The starting design is a 90-residue minibinder aimed at a HIT domain-containing protein from an Oceanospirillaceae bacterium. All structures and binding effects here are computed estimates, untested by experiment.

Target sequence: MLAQPTDFHLDPRLEADCEFVVDLPISRLLLMNNASVPWFILVPRVDEATEMTHLAMPIQHQLLAEVNQVSQLLEQLYQPQNLNIGALGNVVSQLHIHVIGRFHSDPAWPSPVWGNLPNKPYIASELPKMLDKIRQRLG

Starting binder: GDEYTELYDPETVRLTDPALRRYYADQPGFDPETGEMRYVQRVRVPRSESAEDYYRRRYPGIRDDAAIAALQAALSPDNPDSPYPYLYYQ

Here is the predicted structure of the unmutated complex.
Amino acid sequence: MLAQPTDFHLDPRLEADCEFVVDLPISRLLLMNNASVPWFILVPRVDEATEMTHLAMPIQHQLLAEVNQVSQLLEQLYQPQNLNIGALGNVVSQLHIHVIGRFHSDPAWPSPVWGNLPNKPYIASELPKMLDKIRQRLG
Amino acid sequence: GDEYTELYDPETVRLTDPALRRYYADQPGFDPETGEMRYVQRVRVPRSESAEDYYRRRYPGIRDDAAIAALQAALSPDNPDSPYPYLYYQ
């Protein structure tokens, strides 16, 4: 095999709306900047991928393992009543998987969070410590 | 109309779950010491980008047109001598 460059770029909208958490083996892990619910996003670092079926099976399987890892983290840290897991590619076509902790008390309950949450960014001075805590739990 | 062309590119993923490593243990692209699985990934590129342009952007160290063409041919799913497996959900 000849040269194999690195060429992953994150969609600008995800970059603008989210905080970087960590790179897992294949996913860039992001935290949506809305403190109303714990809302993680996994973006597989696969060029030009827009759907799960575009991924070869080994990367699909590893992606699911990482989704499960993040789901368990979210459950341990936040004890949500349940999770919402999904991919919505209508606005941002880059493949990205949401993992969202839900509570009967959250502002969107029982609706999906899109369009149903107040604009509530995390406090910027508190983000570094919170992100470090998340990173430590992921190992 | 489709607005993309499907191309093929080698990739590697490190499988971190022991069950996944066991599942892939007999695949030709799997390295049991590292857990790395090598495979060919389909890539969708805009119809405006030629295969040559895609591979030059992806592998900027390759300057020879013949080398680009040979790479594309080697990565084709129709090539029985492909160095990596094509593993897609079917």

The binder sits across the target's stretch from T53 to Q62. Binder V13 on strand 1, Y24 on helix 1, M37 and Y39 on strand 2, and L87 in a loop surround target P58. Binder Q41 and R42 hydrogen-bond to the target's backbone, while binder T16 and Y24 bond to target Q62 and H61, respectively. Binder R58, Y59 and Y84 reach the target's N-terminus.

## Candidate 1

Are L20S, Q41E, R58A and Y89F together bad news for binding?

Result: Yes, predicted binding is far weaker, and no reliable pose emerges. Binder L20 lay against target H61, R58 in helix 2 against target P5, and Y89 only grazed the target. Glutamate also lacks the amide donor that Q41 can offer the target's backbone. Any of these changes could contribute.

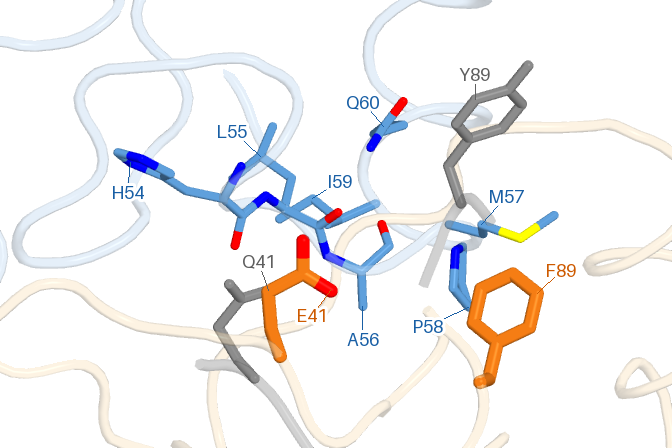
Q41E and Y89F, overlaid on the earlier pose near target H54 to Q60, with old side chains gray, new ones orange and target residues blue. Each close-up shows one of several predicted models, with close polar atoms joined by dashes; some don't hold up in repeat predictions, and the text doesn't count them.

## Candidate 2

Tighter or looser binding after L20V?

Result: Looser, by prediction. The shorter valine still meets target H61, and binder V13 and Y23 gain packing. However, strand 2 loses hydrogen bonds to the backbone of target T53 and A56 and its packing on target H54. Shortening this helix 1 side chain may disturb how the binder sits.

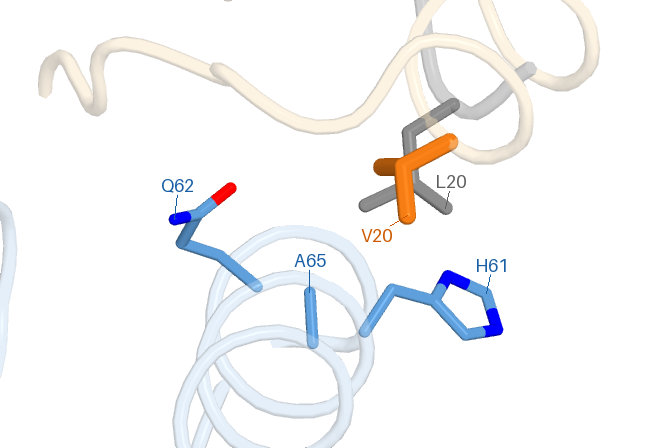
L20V beside target H61, Q62 and A65.

## Candidate 3

Does the variant with E11G, T12E, M37Q and I62L lose affinity?

Result: Yes, much predicted affinity is lost, and the placement becomes uncertain. Binder E11 and T12 in strand 1 had no lasting target contact, and loop residue I62 had little. Glycine could loosen the strand, or polar glutamine could suit target P58 less than methionine did.

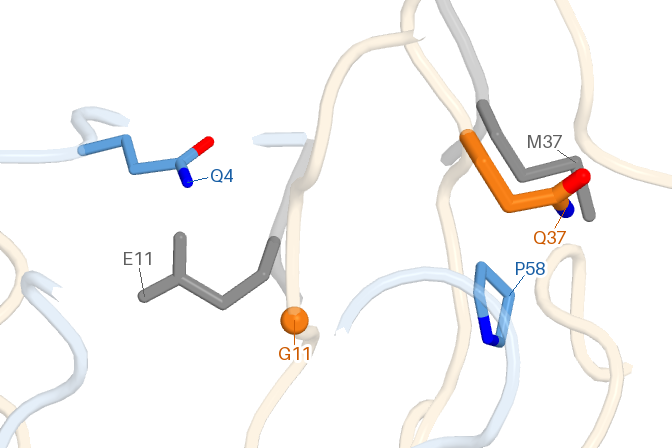
M37Q and E11G overlaid on the earlier pose, with target Q4 and P58.

## Candidate 4

With Y23V, would the complex be more or less stable?

Result: Much less stable in the model, with no dependable pose. Binder Y23 only brushed target M57 and H61, so its contacts do not explain the loss. Valine favors helices less and fills less space, so it may unsettle helix 1, which carries L20 and Y24.

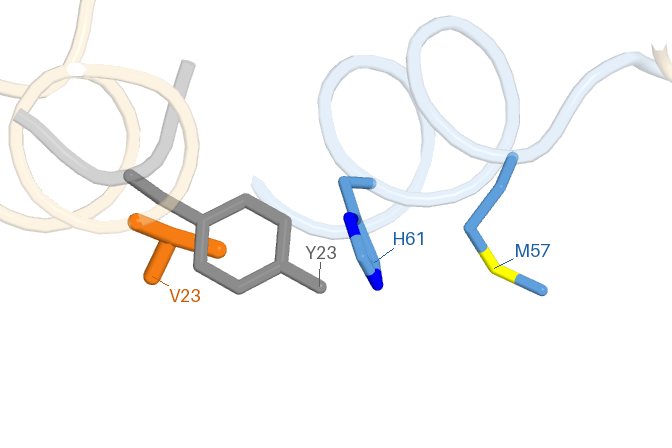
Y23V near target M57 and H61.

## Candidate 5

Does P60V reduce affinity?

Result: Yes, predicted affinity decreases, and the pose is unresolved. Binder P60 had no persistent target contact. Proline restricts the backbone, so it may shape the loop following helix 2, where binder Y59 meets target A3.

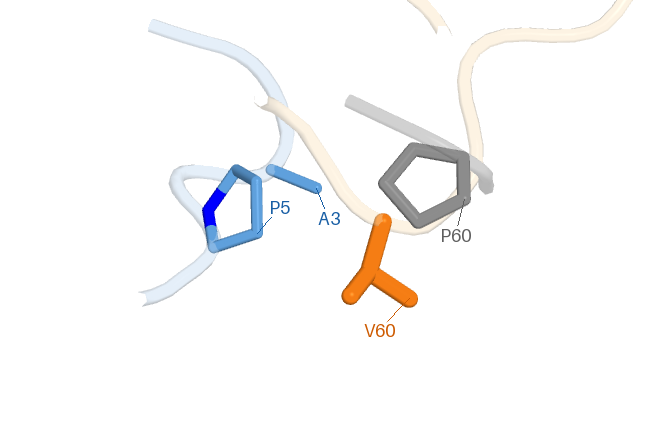
P60V overlaid on the earlier pose, near target A3 and P5.

## Candidate 6

Are R14A, Q41V, Y59I and I62V bad news for binding?

Result: No, the prediction is about unchanged. Position 14 in strand 1 stays marginal. Valine cannot make Q41's side-chain hydrogen bonds, and loop positions 59 and 62 lose touch with the target. The binder shifts, giving up R42's bond to target T53, while its D9 and E11 engage target M1 and L2. These new contacts may offset the losses.

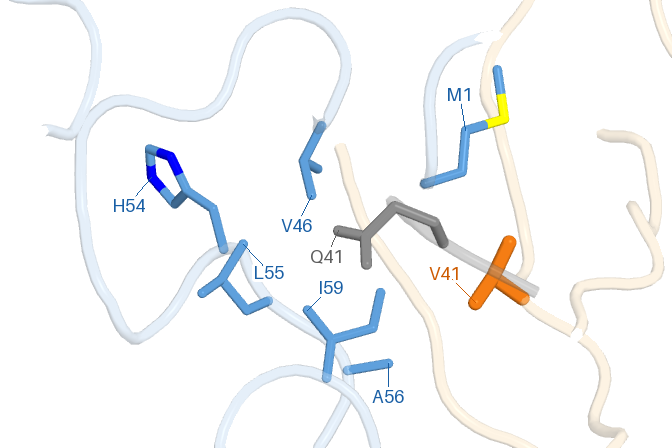
Q41V with target M1, V46, H54, L55, A56 and I59.

## Candidate 7

Tighter or looser after R57I, I62V and Y88M?

Result: Far looser in the prediction, which settles on no clear pose. Binder R57 in helix 2 and I62 touched the target only lightly, whereas loop residue Y88 covered target L55 and A56. Flexible methionine may replace that flat ring poorly, though its effect is not isolated.

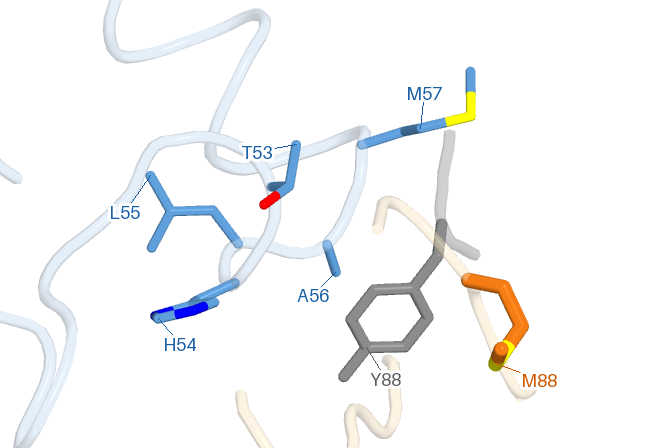
Y88M overlaid on the earlier pose, beside target T53 to M57.

## Candidate 8

Does the variant with M37Q, Q41E, P60L and L75F lose affinity?

Result: Yes, the predicted loss is large, and the docking is uncertain. Binder L75 in helix 3 had no stable target contact. The other changes put a polar group by target P58, place a negative charge where Q41 bonded to the target's backbone, and remove a proline already shown to be sensitive. Their shares cannot be separated.

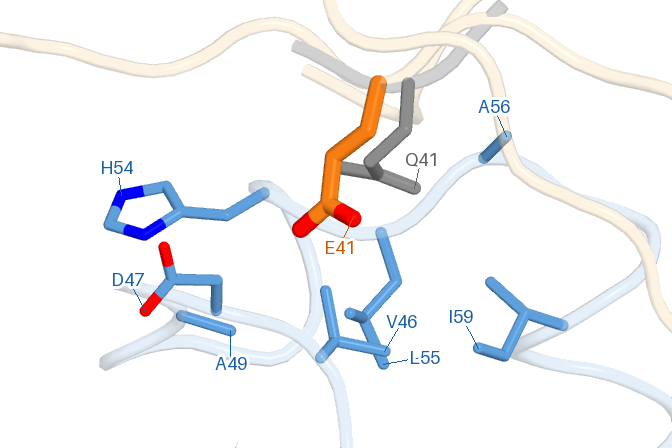
Q41E overlaid on the earlier pose, with target V46, D47, A49, H54 to A56 and I59.

## Candidate 9

With Y24R, I62L and Y88F, would the complex be more or less stable?

Result: Far less stable, as modeled, with no trustworthy pose. Binder Y24 packed against target P58 and H61 and hydrogen-bonded to H61 and the M57 backbone. Arginine is unlikely to reproduce that pairing of ring and hydroxyl. The two loop mutations are chemically milder, but may also contribute.

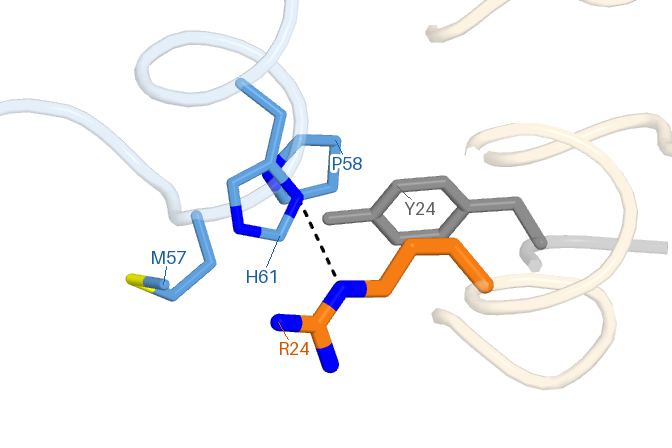
Y24R beside target M57, P58 and H61.

## Candidate 10

Do D2P, Y39V and S76A reduce affinity?

Result: No, predicted affinity increases. Binder loop positions 2 and 76 make no sustained target contact before or after. V39 keeps the tyrosine's contacts with target A56, P58 and I59. Binder V13, R14 and Q41 gain packing on target I59, P25 and A56, respectively, although R42's bond to target T53 goes. Compact, strand-favoring valine may allow a closer fit, but it was not tested alone. All three mutations are carried into the best design so far.

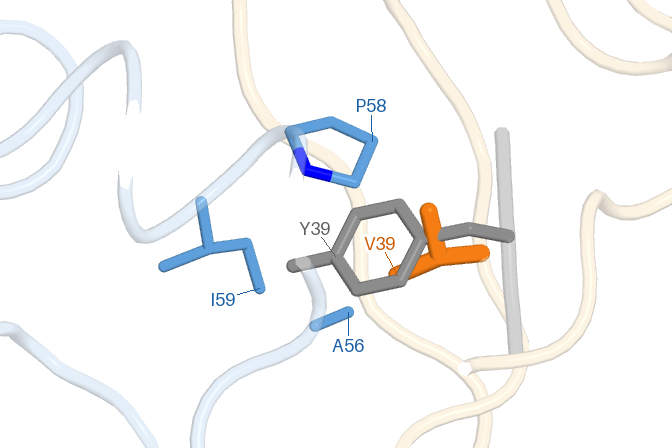
Y39V against target A56, P58 and I59.

## Candidate 11

Is L87E bad news for binding?

Result: No, it is predicted to be neither good nor bad. Glutamate gives up leucine's packing on target P58, and binder Y84 leaves target L2. This loop side chain seems dispensable, perhaps because other binder residues still cover P58. The mutation is not kept.

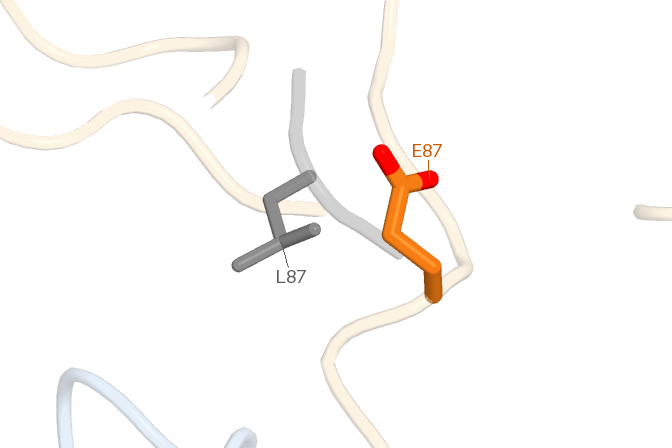
L87E, with the old binder overlaid on the new pose and no target residue close enough to draw.

## Candidate 12

Tighter or looser after Q41R?

Result: Much looser, the model predicts. Binder Q41 fitted among target V46, L55, A56 and I59, bonding to the backbone of H54 and A56. Arginine trades all this for a bond to the backbone of target D47, and binder V13, R14 and V43 also lose packing. The long, charged side chain probably does not fit this largely nonpolar niche.

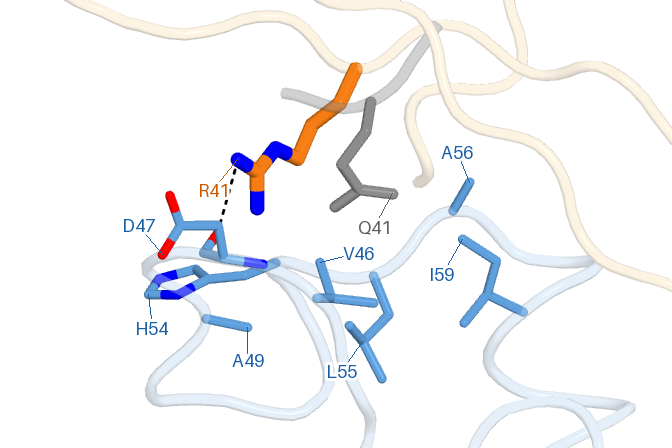
Q41R with target V46, D47, A49, H54 to A56 and I59.

## Candidate 13

Does the variant with L15E, M37I, I62L and Q72L lose affinity?

Result: Yes, computed affinity falls sharply, leaving no convincing pose. Binder L15, in a loop, and M37 both packed on target P58, and I62 on target A3. Q72 in helix 3 had no regular target contact. A charge beside the nonpolar proline ring is a plausible cause, though unproven.

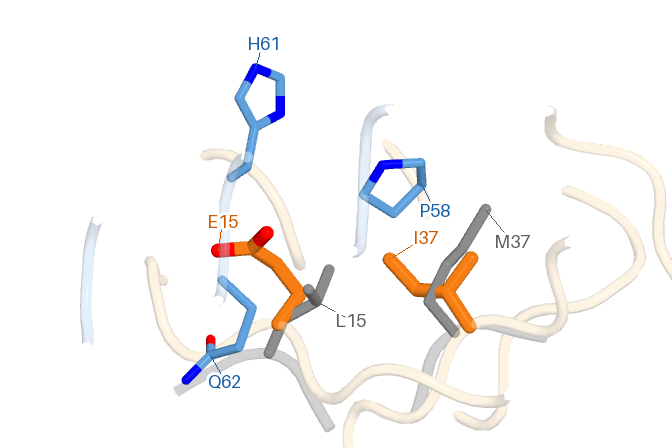
L15E and M37I overlaid on the earlier pose, with target P58, H61 and Q62.

## Candidate 14

With L15I, R42H and P60I, would the complex be more or less stable?

Result: Much less stable by prediction, and the binder cannot be placed reliably. Binder L15 lay on target P58, R42 skimmed target H54, and P60 rested on target T6. Losing the proline is a suspect, given P60V, but the other mutations may matter too.

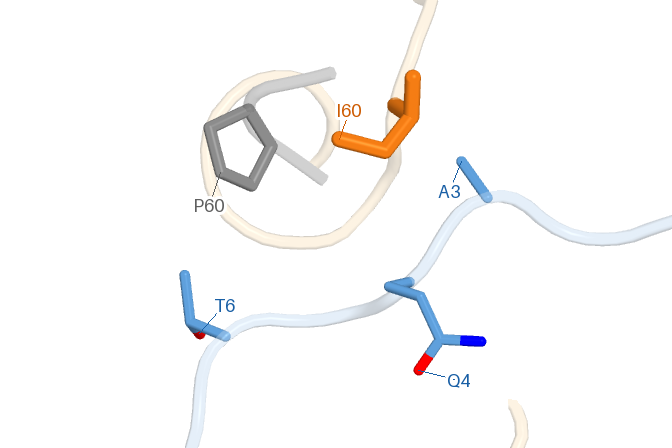
P60I overlaid on the earlier pose, near target A3, Q4 and T6.

## Candidate 15

Do R14L, Y84F and L87M reduce affinity?

Result: No, predicted affinity holds steady. Binder L14 still packs on target P25 and F84 on target L2, suggesting that neither arginine's charge nor tyrosine's hydroxyl is needed. M87 only grazes target P58, consistent with the tolerance of L87E. None is carried forward.

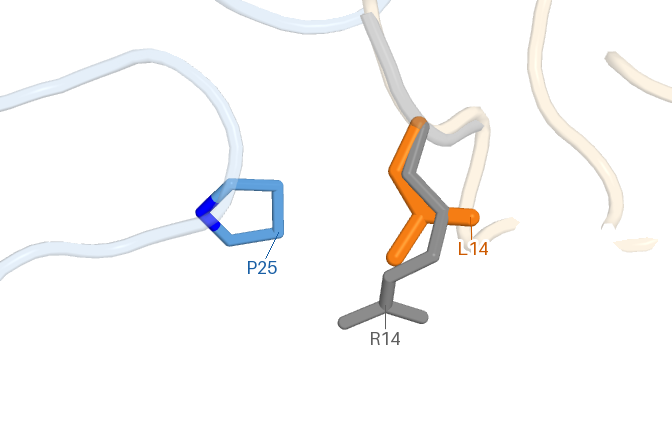
R14L beside target P25.

## Candidate 16

Are L20K, P60Q and L71F bad news for binding?

Result: Yes, very bad news in the prediction, with no settled pose. Lysine puts a charge where binder L20 met target H61, glutamine replaces the loop proline against target T6, and phenylalanine adds bulk to helix 3 near target L2. Positions 20 and 60 have each proved sensitive alone.

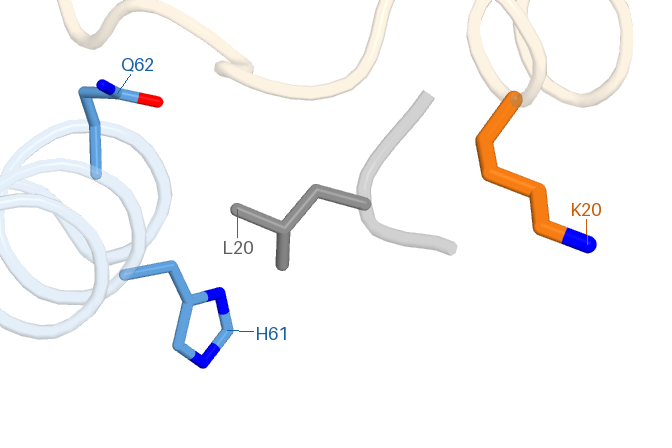
L20K overlaid on the earlier pose, beside target H61 and Q62.

## Candidate 17

Tighter or looser after L15M, M37I, V39Y and I68L?

Result: Looser, as computed. Binder M15 and Y39 retain their predecessors' contacts, I37 hardly reaches target P58, and position 68 in helix 3 makes no lasting target contact. The pose shifts: binder Y23 and Y89 gain packing, but V13 loses target I26 and I59, and R14 loses target P25. This partly undoes the gains that accompanied Y39V, supporting a preference for valine without isolating it.

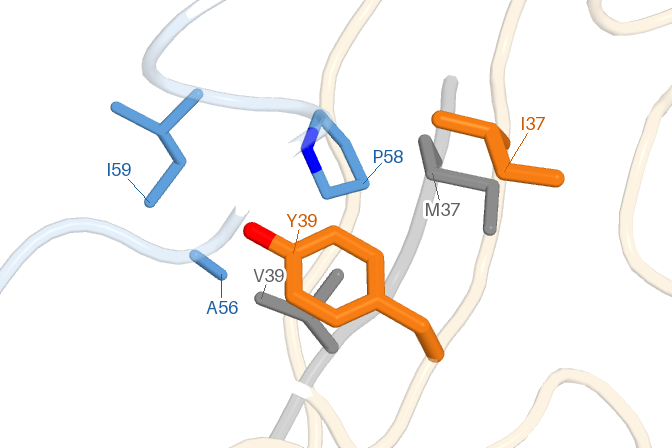
V39Y and M37I with target A56, P58 and I59.

## Candidate 18

Does the V40A variant lose affinity?

Result: No, it gains predicted affinity. The alanine in strand 2 only brushes target A56, so the benefit looks indirect. Binder R42 and L87 regain hydrogen bonds to the backbone of target T53 and M57, and Y88 packs on target L55. Binder Q41 loses packing on target A56, and Y84 on target L2. A smaller side chain may let the strand and nearby loop settle better. V40A joins the best design so far.

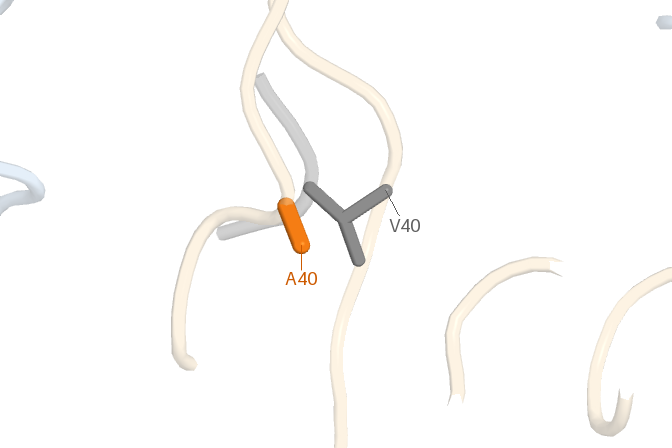
V40A, with no target residue close enough to draw.

## Candidate 19

With Q27L, R44I, D53E and S82N, would the complex be more or less stable?

Result: More stable, the model predicts. Binder I44 in strand 2 keeps arginine's packing on target H54 without its hydrogen bond, and binder P10 leaves target L2. Loop positions 27 and 82 and helix 2 position 53 make no consistent target contact. The contacts do not explain the gain, and no single mutation can be credited. All four are kept.

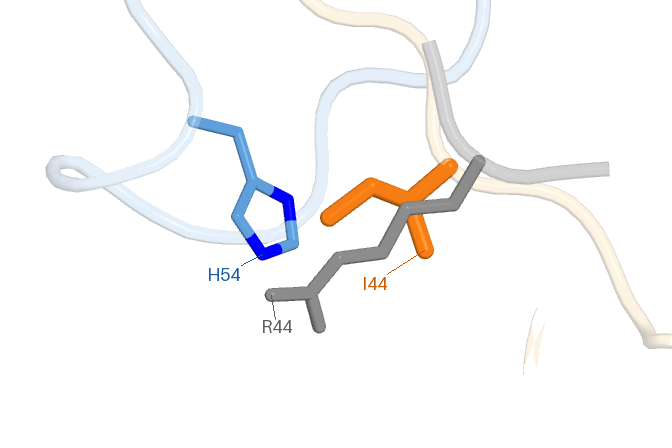
R44I against target H54.

## The best design and the target's preferences

Candidate 19 is the best overall, with a confidently modeled interface and far stronger predicted binding than the start. It carries D2P, Q27L, Y39V, V40A, R44I, D53E, S76A and S82N.

Final binder: GPEYTELYDPETVRLTDPALRRYYADLPGFDPETGEMRVAQRVIVPRSESAEEYYRRRYPGIRDDAAIAALQAALAPDNPDNPYPYLYYQ

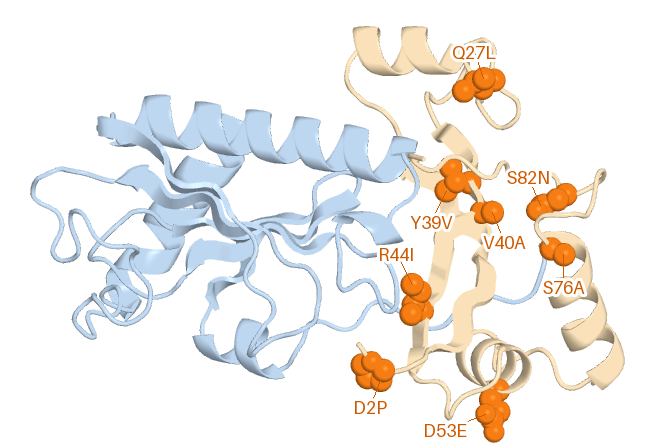
The final complex, with the target pale blue, the binder pale orange and side chains that differ from the start as orange spheres.

The predictions favor nonpolar cover around target A56, P58 and I59, supplied by binder V13, L15, M37, a compact V39 and Y88. At target H61, they favor binder L20 and the ring and hydroxyl of Y24. Hydrogen bonds from binder Q41, R42 and L87 hold the target's backbone, and binder T16 bonds to target Q62.

Alanine is favored over valine at binder position 40, and nonpolar packing seems sufficient at 44. At the edge, binder Y54 hydrogen-bonds to target D47, R57 forms a salt bridge with target E48, and R58, Y59 and P60 line the target's N-terminal loop, though these contacts were mostly not tested individually. Binder positions 14, 84 and 87 tolerate the side chains tried.

The predictions argue against arginine at binder position 41, valine at 20 or 23, and replacing P60. Less directly, they discourage glutamate at 41 and charged or polar substitutes for binder L15 and M37 around target P58.